The target is a DUF2293 domain-containing protein from Brucellaceae, and the sequence used may represent a single domain. Its binding site is largely helical, with aromatic and aliphatic side chains set among acidic ones and loops at the margins. The binder is an antibody Fv. Plausible as they may look, all structures and binding effects described here are computed, not measured.

Target sequence: MAVSAKRRKDIAQALTLLAPRMPFYDAEQIREAASAPHMRALTAQNAVRLAALAYIRHIYTDYDKLRDEGLDKDSALYWINDQVIEILNQWSATKLMSDSDHSIIP

Starting Fv: VH: EVQLVESGGGLVQPDGSLRLSCAVSGYSDISRSIWNWIRQTPGKGLEWVASVLGFGILFYNPSVKGRITISRDGSKNTFYLQMNSLRAEDTAVYYCAKATRPRGHPALDVWGQGTLVTVSS VL: DIQLTQSPSSLSASVGDRVTITCRASKSIGTYRGSGLNWYQQKPGRAPKLLIYAASRLQSGVPSRFSGSGSGTDFTLTISSLQPEDFATYYCQQELTKPYTFGQGTKVEIK

Computed backbone of the complex, before any changes:
């Protein structure tokens, strides 16, 4: 299903505000993920936050390798914490680390 | 350089509540690391209680299910352990500790000096 | 859950002795990047201090007489020449999977 032009604009604006130094290629991938139909109930900001965190986890960390070796999801998240933080620092995405946003943790 | 100082321990009645604090100095943003509570008794030794990870993901030992909550406040550079419905077995020295990732391996590299919690029977 | 069992529970040794402490895990402690098995030293009335991480890596500021080895389920902490300041209790710990667990400790006493 297509997402509205307004929704896509809101997602793009949220991404720029939350992660101003994100590389263009990563931004394209995250905008597409945040536009998925299952994210429609989320605010644009929360959709971007969830999509960005999932993207970083799979693309820039050892998460998938750890899961393939038999670690459960929580154990893998514990081990990769610093890898995620490093990417967020490079993207100047400090607002993605706010405690008040934990309500969207799946 | 990084220092952790626990406070808030003391004597408490059974079924009572207590809030422990861990003040962090020498580290600029506590949301950027993993913070832990570990407790110690002669009978159970060292026991991991709870962790808060980046993005505020919260992990708990099943042994404290539903009675204990970890939280953090980045504006005060402090994290907390809220303890409710306390029992005699919760009597312990409580340590706060920072998990580091030297070369990507988790370890508890900085510890506070501990605060004693005594639950009278 | 991963249970850690240390041997011995206590030992007496003299300054200069080589001391070996073992930690056995109930399940393999293997990871893509090594082991999540750590060693700590604790003196009476004080917090634990990290000695060894990832089974064999020496923490910064820890004397080189401390070393760690092992993989899978069997791990060893060695003190090559015991010094007066090394009389303490030693714990192994795993941070591979929650609940994160500690061994019961090994007390090293002066003979």
């Amino acid at each position: 299903m297509a997402v509205s032009a307004k929704r896509r604009k809101d997602i793009a604006q949220a991404l720029t505000l939350l992660a101003p130094r994100m590389p263009f290629y990563d931004a394209e991938q995250i905008r597409e993920a945040a536009s998925a139909p299952h994210m429609r109930a989320l605010t644009a900001q929360n959709a971007v936050r969830l999509a960005a965190l999932a993207y970083i986890r799979h693309i820039y960390t050892d998460y998938d390798k750890l899961r393939d070796e038999g670690l459960d999801k929580d154990s893998a998240l514990y081990w990769i914490n610093d890898q995620v933080i490093e990417i967020l620092n490079q993207w100047s995405a400090t607002k993605l680390m706010s405690d008040s946003d934990h309500s969207i943790i799946p | 350089e990084v220092q952790l100082v626990e406070s808030g321990g003391g004597l408490v009645q059974p079924d009572g509540s207590l809030r422990l604090s861990c003040a962090v100095s020498g580290y600029s943003d506590i949301s950027r690391s993993i913070w832990n509570w570990i407790r110690q008794t002669p009978g159970k030794g060292l026991e991991w209680v709870a962790s808060v990870l980046g993005f505020g993901i919260l992990f708990y030992n099943p042994s404290v299910k539903g009675r204990i909550t970890i939280s953090r406040d980045g504006s005060k550079n402090t994290f907390y352990l809220q303890m409710n419905s306390l029992r005699a077995e919760d009597t312990a020295v409580y340590y706060c500790a920072k998990a580091t990732r030297p070369r990507g391996h988790p370890a508890l590299d900085v510890w506070g000096q501990g605060t004693l919690v005594t639950v009278s029977s | 859950d991963i249970q850690l069992t240390q041997s011995p529970s206590s030992l007496s040794a003299s300054v200069g002795d080589r001391v070996t402490i073992t930690c056995r895990a109930s399940k393999s402690i293997g990871t893509y990047r090594g082991s999540g098995l750590n060693w700590y030293q604790q003196k009476p009335g004080r917090a634990p201090k990290l000695l060894i991480y990832a089974a064999s890596r020496l923490q910064s500021g820890v004397p080189s007489r401390f070393s760690g080895s092992g993989s899978g389920t069997d791990f060893t902490l060695t003190i090559s020449s015991l010094q007066p300041e090394d009389f303490a209790t030693y714990y192994c710990q795993q941070e591979l999977t929650k609940p994160y667990t500690f061994g019961q400790g090994t007390k090293v006493e002066i003979k």

Numbering is sequential along each chain; H: and L: mark the antibody's heavy and light chains, and unprefixed residues belong to the target. Initially, both chains converge on Tyr78 and Trp79, with CDR-L1 extending toward Asp62 and CDR-H1 toward Met97. Each step mutates the current lead and is compared with it.

The first step, L:Tyr32Leu, replaces a CDR-L1 ring lying against Asp62, Lys65, Leu66 and Glu69. Predicted affinity increases, and the variant becomes the current lead. Leucine keeps those contacts and the backbone hydrogen bond to Glu69, while L:Arg33 gains contact with Leu66 and a hydrogen bond to the Trp79 backbone. The smaller side chain may let the loop settle more closely.

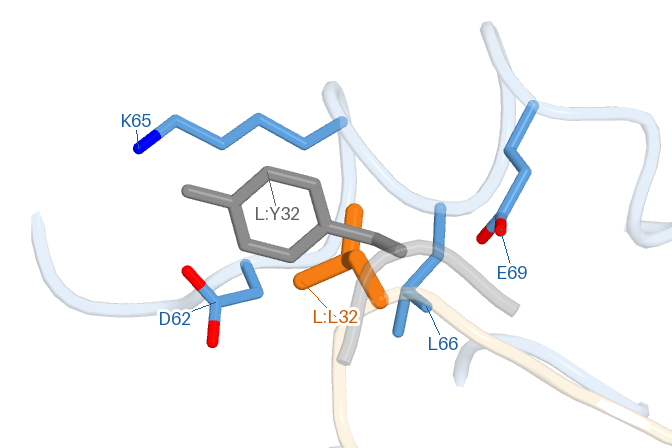
L:Tyr32Leu with Asp62, Lys65, Leu66 and Glu69, showing the old side chain in gray, the new in orange and target residues in blue. The close-ups each come from a single predicted structure, whose polar contacts are dashed; the text goes by what most predictions agree on, which may be fewer bonds.

In CDR-H3, H:Pro106His alters a residue packed against Tyr78 and Trp79. The ranking is essentially unchanged, so the lead stays. Histidine hydrogen-bonds to the Tyr78 backbone, but H:Arg101 loses its bonds to the Tyr78 and Trp79 backbones, suggesting an even trade.

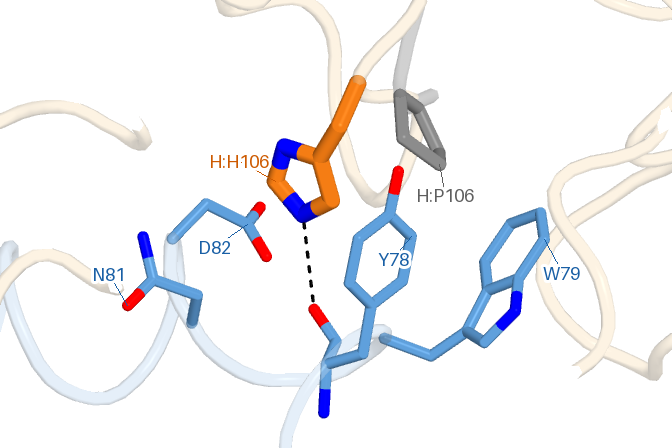
H:Pro106His with Tyr78, Trp79, Asn81 and Asp82.

L:Thr31Leu enlarges a CDR-L1 residue touching Leu71 and Trp79. The calculation disfavors it. Leucine exchanges Leu71 for Glu69, and neighboring L:Leu32 loses Asp62 and Lys65, as though the added bulk displaces the loop.

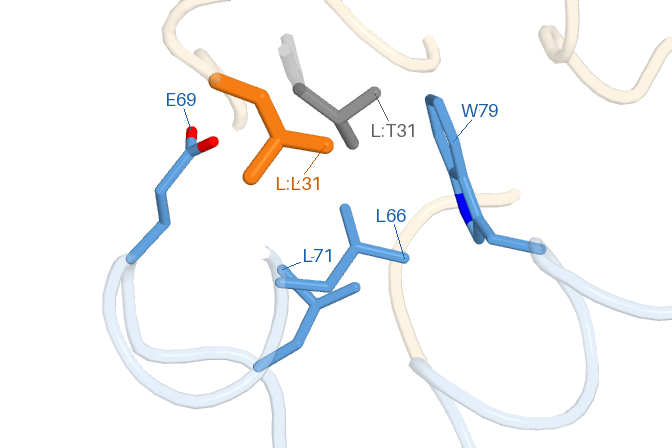
L:Thr31Leu with Leu66, Glu69, Leu71 and Trp79.

The next step pairs H:Pro102Arg, at a CDR-H3 position without steady contact, with L:Lys98Leu, which removes a CDR-L3 salt bridge to Asp74. The pair ranks lower. The arginine finds no partner, while the leucine packs on Asp74 and forms a backbone hydrogen bond to Ser75. Either mutation could be responsible.

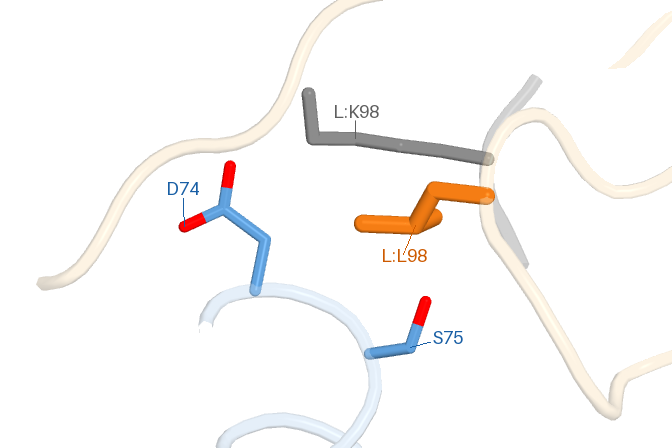
L:Lys98Leu with Asp74 and Ser75.

H:Ile34Met, H:Leu58Ser and H:Phe59Leu are then combined. The isoleucine touches Tyr78 and Asn81, the leucine has no steady partner, and the phenylalanine meets Asp74 and Tyr78. Predicted affinity holds level, and none is retained. Both contacting positions keep their partners, suggesting some latitude in hydrophobic shape.

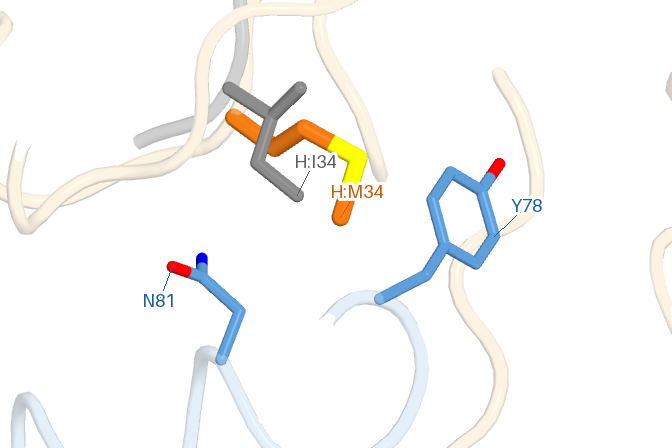
H:Ile34Met with Tyr78 and Asn81.

L:Thr31Glu introduces a charge where threonine meets Leu71 and Trp79. It is computed to be strongly unfavorable. Glutamate makes no steady contact, and interactions are lost in both chains. A carboxylate probably suits neither these nonpolar partners nor their acidic surroundings.

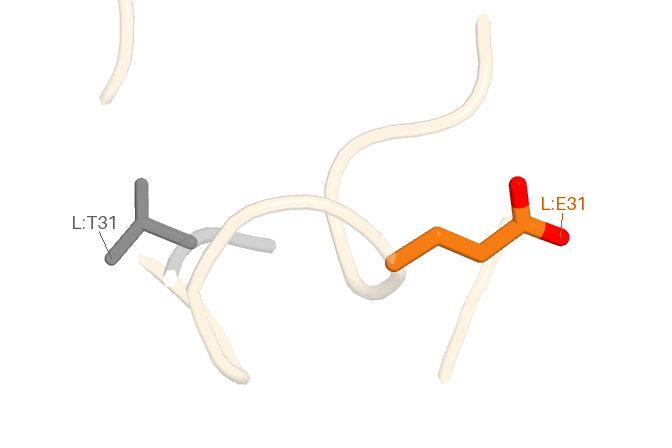
L:Thr31Glu, with the old binder laid onto the new pose and no target residue near enough to draw.

H:Leu53Asn and H:Phe59Tyr, in CDR-H2, come together with L:Leu32Phe. The original residues contact Leu77 and Tyr78, Asp74 and Tyr78, and the Asp62 to Glu69 patch, respectively. Predicted affinity decreases sharply. Phenylalanine preserves the patch contacts and tyrosine hydrogen-bonds to the Asp74 backbone, but both heavy-chain positions lose Tyr78, and asparagine only grazes Leu77 and Asn81. Lost hydrophobic packing is a likely cause.

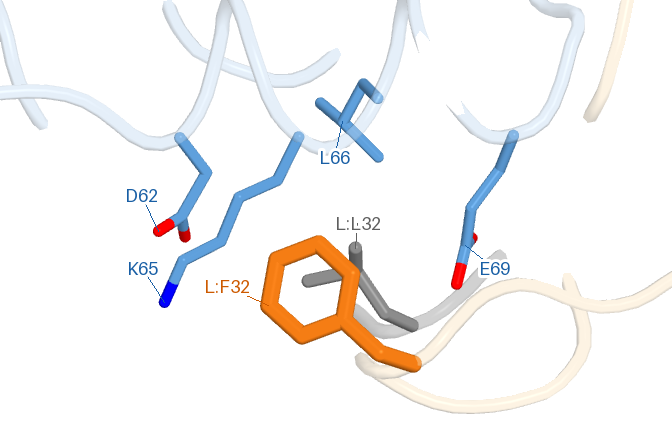
L:Leu32Phe with Asp62, Lys65, Leu66 and Glu69.

L:Gly34Ser adds a side chain where CDR-L1 just brushes Trp79. The variant underperforms in silico. Serine packs on Trp79, but L:Thr31 loses that contact and L:Leu32 loses Asp62 and Leu66. The loop may need glycine's small size or flexibility.

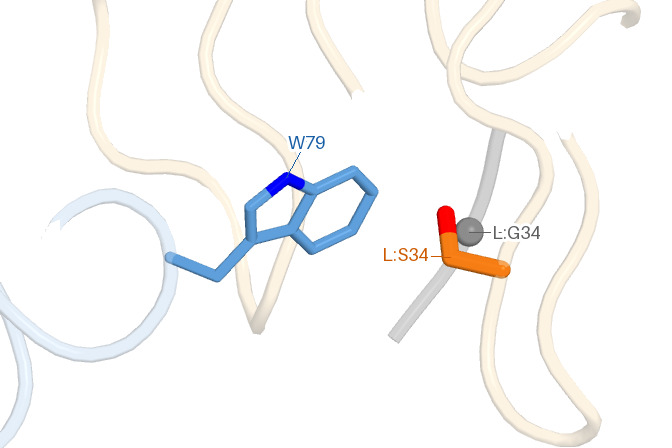
L:Gly34Ser with Trp79.

H:Pro106His and L:Thr31Leu return together, replacing contacts with Tyr78 and Leu71, respectively, and with Trp79 in both cases. The combination is disfavored by the calculation. Histidine again bonds to Tyr78 as H:Arg101 lets go, and leucine keeps only Leu71. The single mutations point to the leucine as the liability.

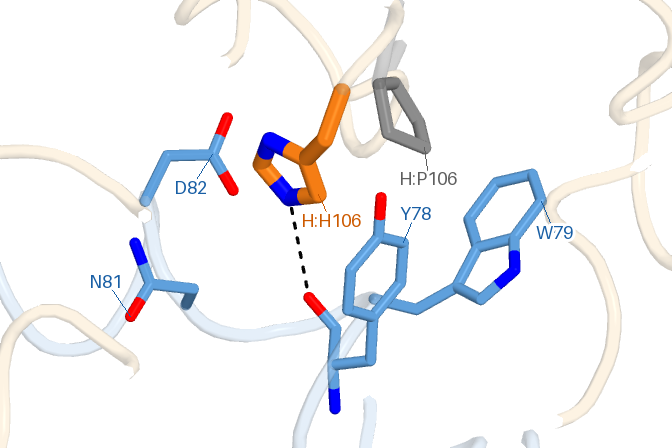
H:Pro106His with Tyr78, Trp79, Asn81 and Asp82.

H:Ser31Ala trims a CDR-H1 residue resting against Met97. The calculation is indifferent, and serine stays. Alanine has no steady contact, implying that the serine contributes little.

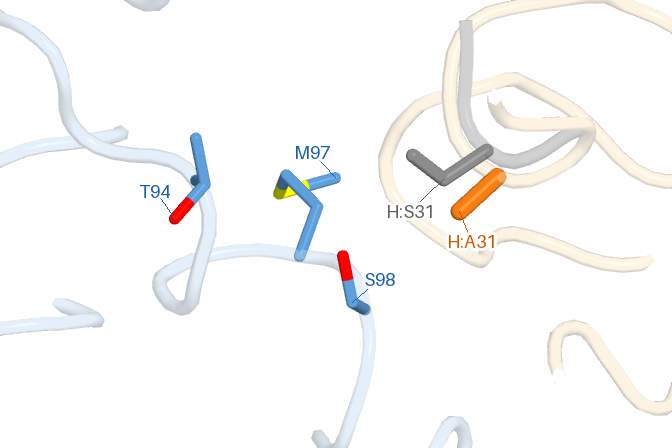
H:Ser31Ala with Thr94, Met97 and Ser98.

H:Val52Pro changes a CDR-H2 residue with no stable target partner. Predicted affinity decreases. Proline makes no steady contact either, and nearby H:Gly54 loses its backbone hydrogen bond to Asn81, perhaps because the constrained backbone reshapes the loop.

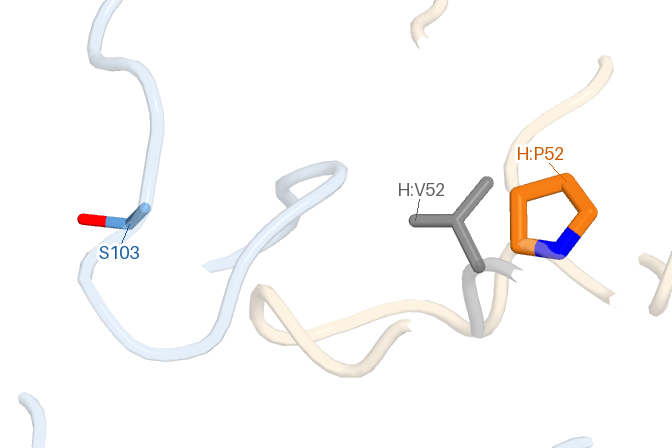
H:Val52Pro with the target's Ser103.

Another step combines H:Ile57Tyr, beside Leu77, with L:Leu32Phe, on the Asp62 to Glu69 patch, and L:Thr97Arg, in slight contact with Ser75. It ranks alongside the current lead and is set aside. Tyrosine adds His102, phenylalanine keeps the patch, and arginine reaches Leu71 and the Gly70 backbone. Losses in CDR-L1, including the salt bridge from L:Arg33 to Asp82, may offset these gains.

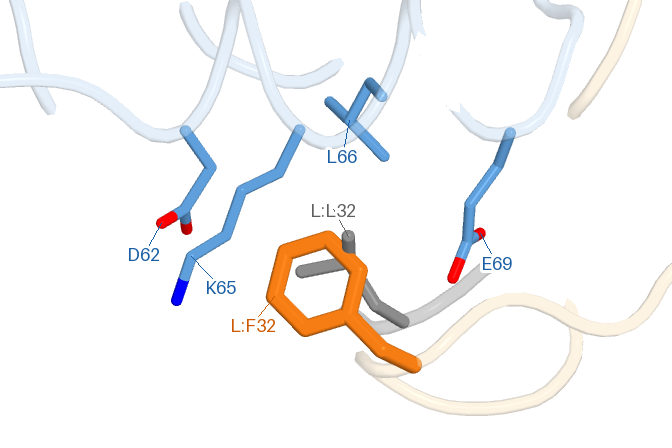
L:Leu32Phe with Asp62, Lys65, Leu66 and Glu69.

H:Phe59Leu, L:Lys98Leu and L:Tyr100Ala together alter the residues covering Asp74 and Tyr78, including the lysine's salt bridge. The variant outperforms the lead in silico, and all three are carried forward. H:Leu59 keeps its partners, L:Ala100 has no steady contact, and L:Leu98 packs on Asp74, Ser75 and now Tyr78, with a backbone hydrogen bond to Ser75. Removing the large rings may let L:Leu98 reach Tyr78, which it does not do when paired with H:Pro102Arg, but no mutation is isolated.

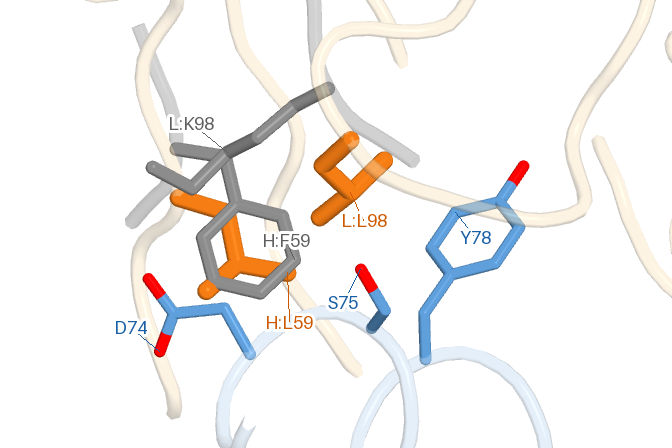
L:Lys98Leu and H:Phe59Leu with Asp74, Ser75 and Tyr78.

Next, H:Leu59Phe restores the ring at Asp74 and Tyr78, H:Pro102Arg replaces a marginal contact with Asp82, and L:Leu32Thr shortens the residue spanning Asp62 to Glu69. The design ranks far lower. Phenylalanine keeps its partners and arginine finds none, while threonine retains only Glu69, hydrogen-bonding to it. Reduced coverage by CDR-L1 plausibly contributes.

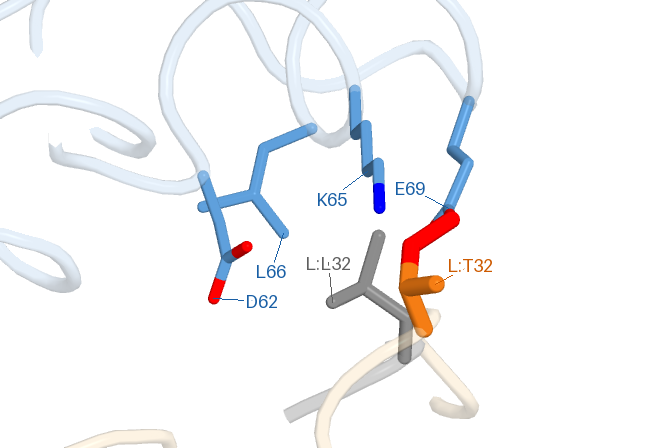
L:Leu32Thr with Asp62, Lys65, Leu66 and Glu69.

H:Ile30Leu, at a position without steady contact, accompanies H:Leu53Asn, over Leu77 and Tyr78, and H:Pro102Arg, near Asp82. The set is strongly disfavored by the calculation. Asparagine again gives up the packing, while the other two gain nothing. Lost hydrophobic contact is again suspect, although every variant carrying H:Pro102Arg also ranks lower.

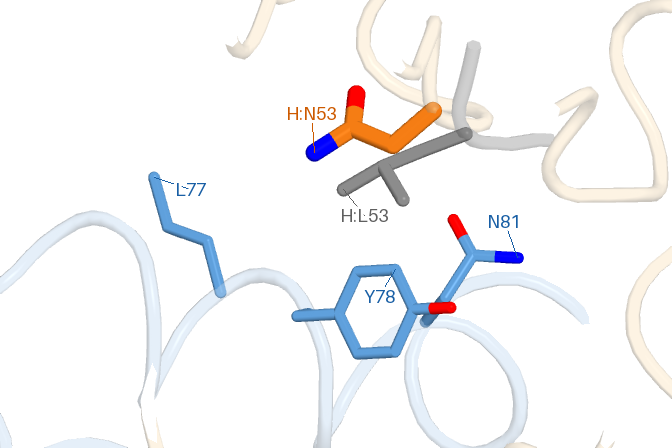
H:Leu53Asn with Leu77, Tyr78 and Asn81.

H:Ser31Tyr and H:Arg103Ser change two peripheral residues, the first skimming Ile85 and Met97, the second Asp82. The pair is computed to be favorable and becomes the current lead. Tyrosine packs along Met97, Ser98 and Asp99, hydrogen-bonding to the side chain and backbone of Asp99, while H:Ser103 remains marginal. The extended contact is the likelier explanation, though the mutations are not tested separately.

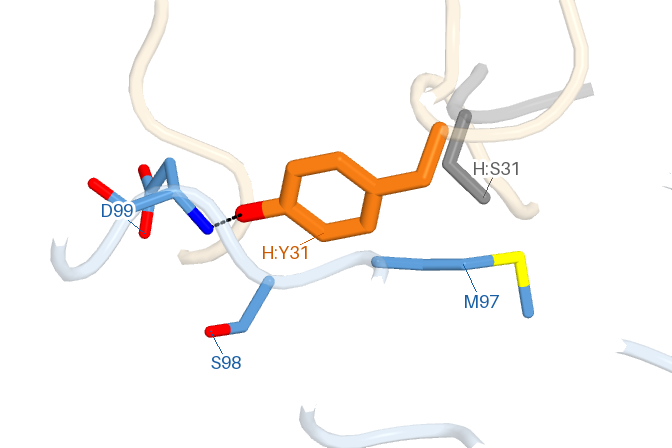
H:Ser31Tyr with Met97, Ser98 and Asp99.

H:Tyr31Phe removes the hydroxyl from the ring bonded to Asp99. Predicted affinity is little changed, and tyrosine stays. Phenylalanine packs on Met97 and Asp99 without hydrogen bonds, suggesting that the ring matters more than the hydroxyl.

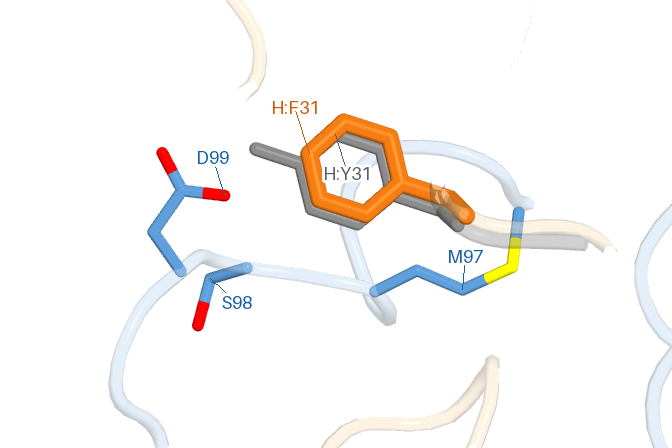
H:Tyr31Phe with Met97, Ser98 and Asp99.

H:Arg32Lys alters a CDR-H1 residue that packs on Ile85 and hydrogen-bonds to Asn89. The result is computed to be neutral, and arginine is kept. Lysine retains only Ile85, so the Asn89 bond appears dispensable.

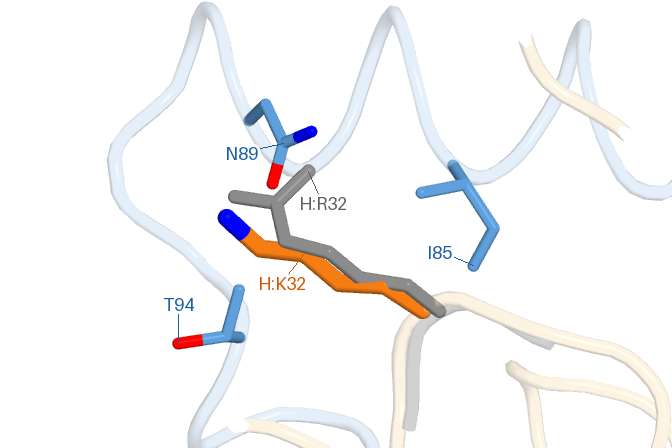
H:Arg32Lys with Ile85, Asn89 and Thr94.

The best design overall carries H:Ser31Tyr, H:Phe59Leu, H:Arg103Ser, L:Tyr32Leu, L:Lys98Leu and L:Tyr100Ala. It ranks far higher than the starting Fv, and its interface is predicted with confidence.

Final Fv: VH: EVQLVESGGGLVQPDGSLRLSCAVSGYSDIYRSIWNWIRQTPGKGLEWVASVLGFGILLYNPSVKGRITISRDGSKNTFYLQMNSLRAEDTAVYYCAKATRPSGHPALDVWGQGTLVTVSS VL: DIQLTQSPSSLSASVGDRVTITCRASKSIGTLRGSGLNWYQQKPGRAPKLLIYAASRLQSGVPSRFSGSGSGTDFTLTISSLQPEDFATYYCQQELTLPATFGQGTKVEIK

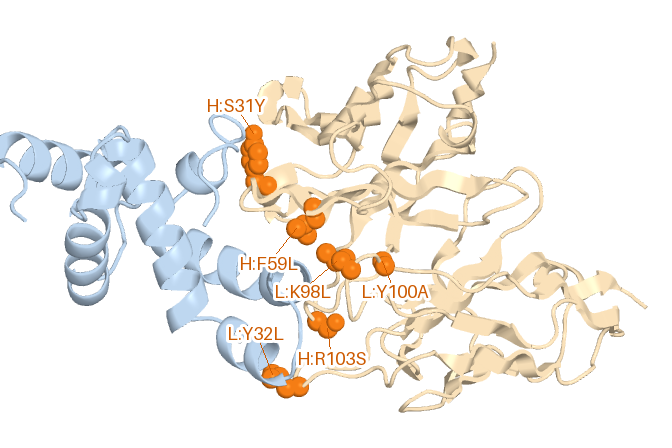
The final complex, with the target in pale blue, the binder in pale orange and side chains that differ from the start as orange spheres.

Taken together, the predictions favor nonpolar packing around Leu77, Tyr78 and Trp79, supplied by H:Ile34, H:Leu53, H:Leu59, H:Pro106 and L:Leu98. Polar contacts from L:Glu95 to Tyr78, H:Gly54 to Asn81, and L:Arg33 to Asp62 and Asp82 accompany this core, whereas the salt bridge to Asp74 can be given up when its surroundings are repacked. CDR-L1 does best with a compact threonine at L:31, glycine at L:34 and a hydrophobic residue, preferably leucine, at L:32. At the other edge, the favored designs lay an aromatic H:31 against Met97 and Asp99, with arginine or lysine at H:32 on Ile85. The calculations argue against added bulk or negative charge at L:31, serine at L:34 and proline at H:52. Less certainly, since they appear only in combinations, they also argue against asparagine at H:53, threonine at L:32 and arginine at H:102.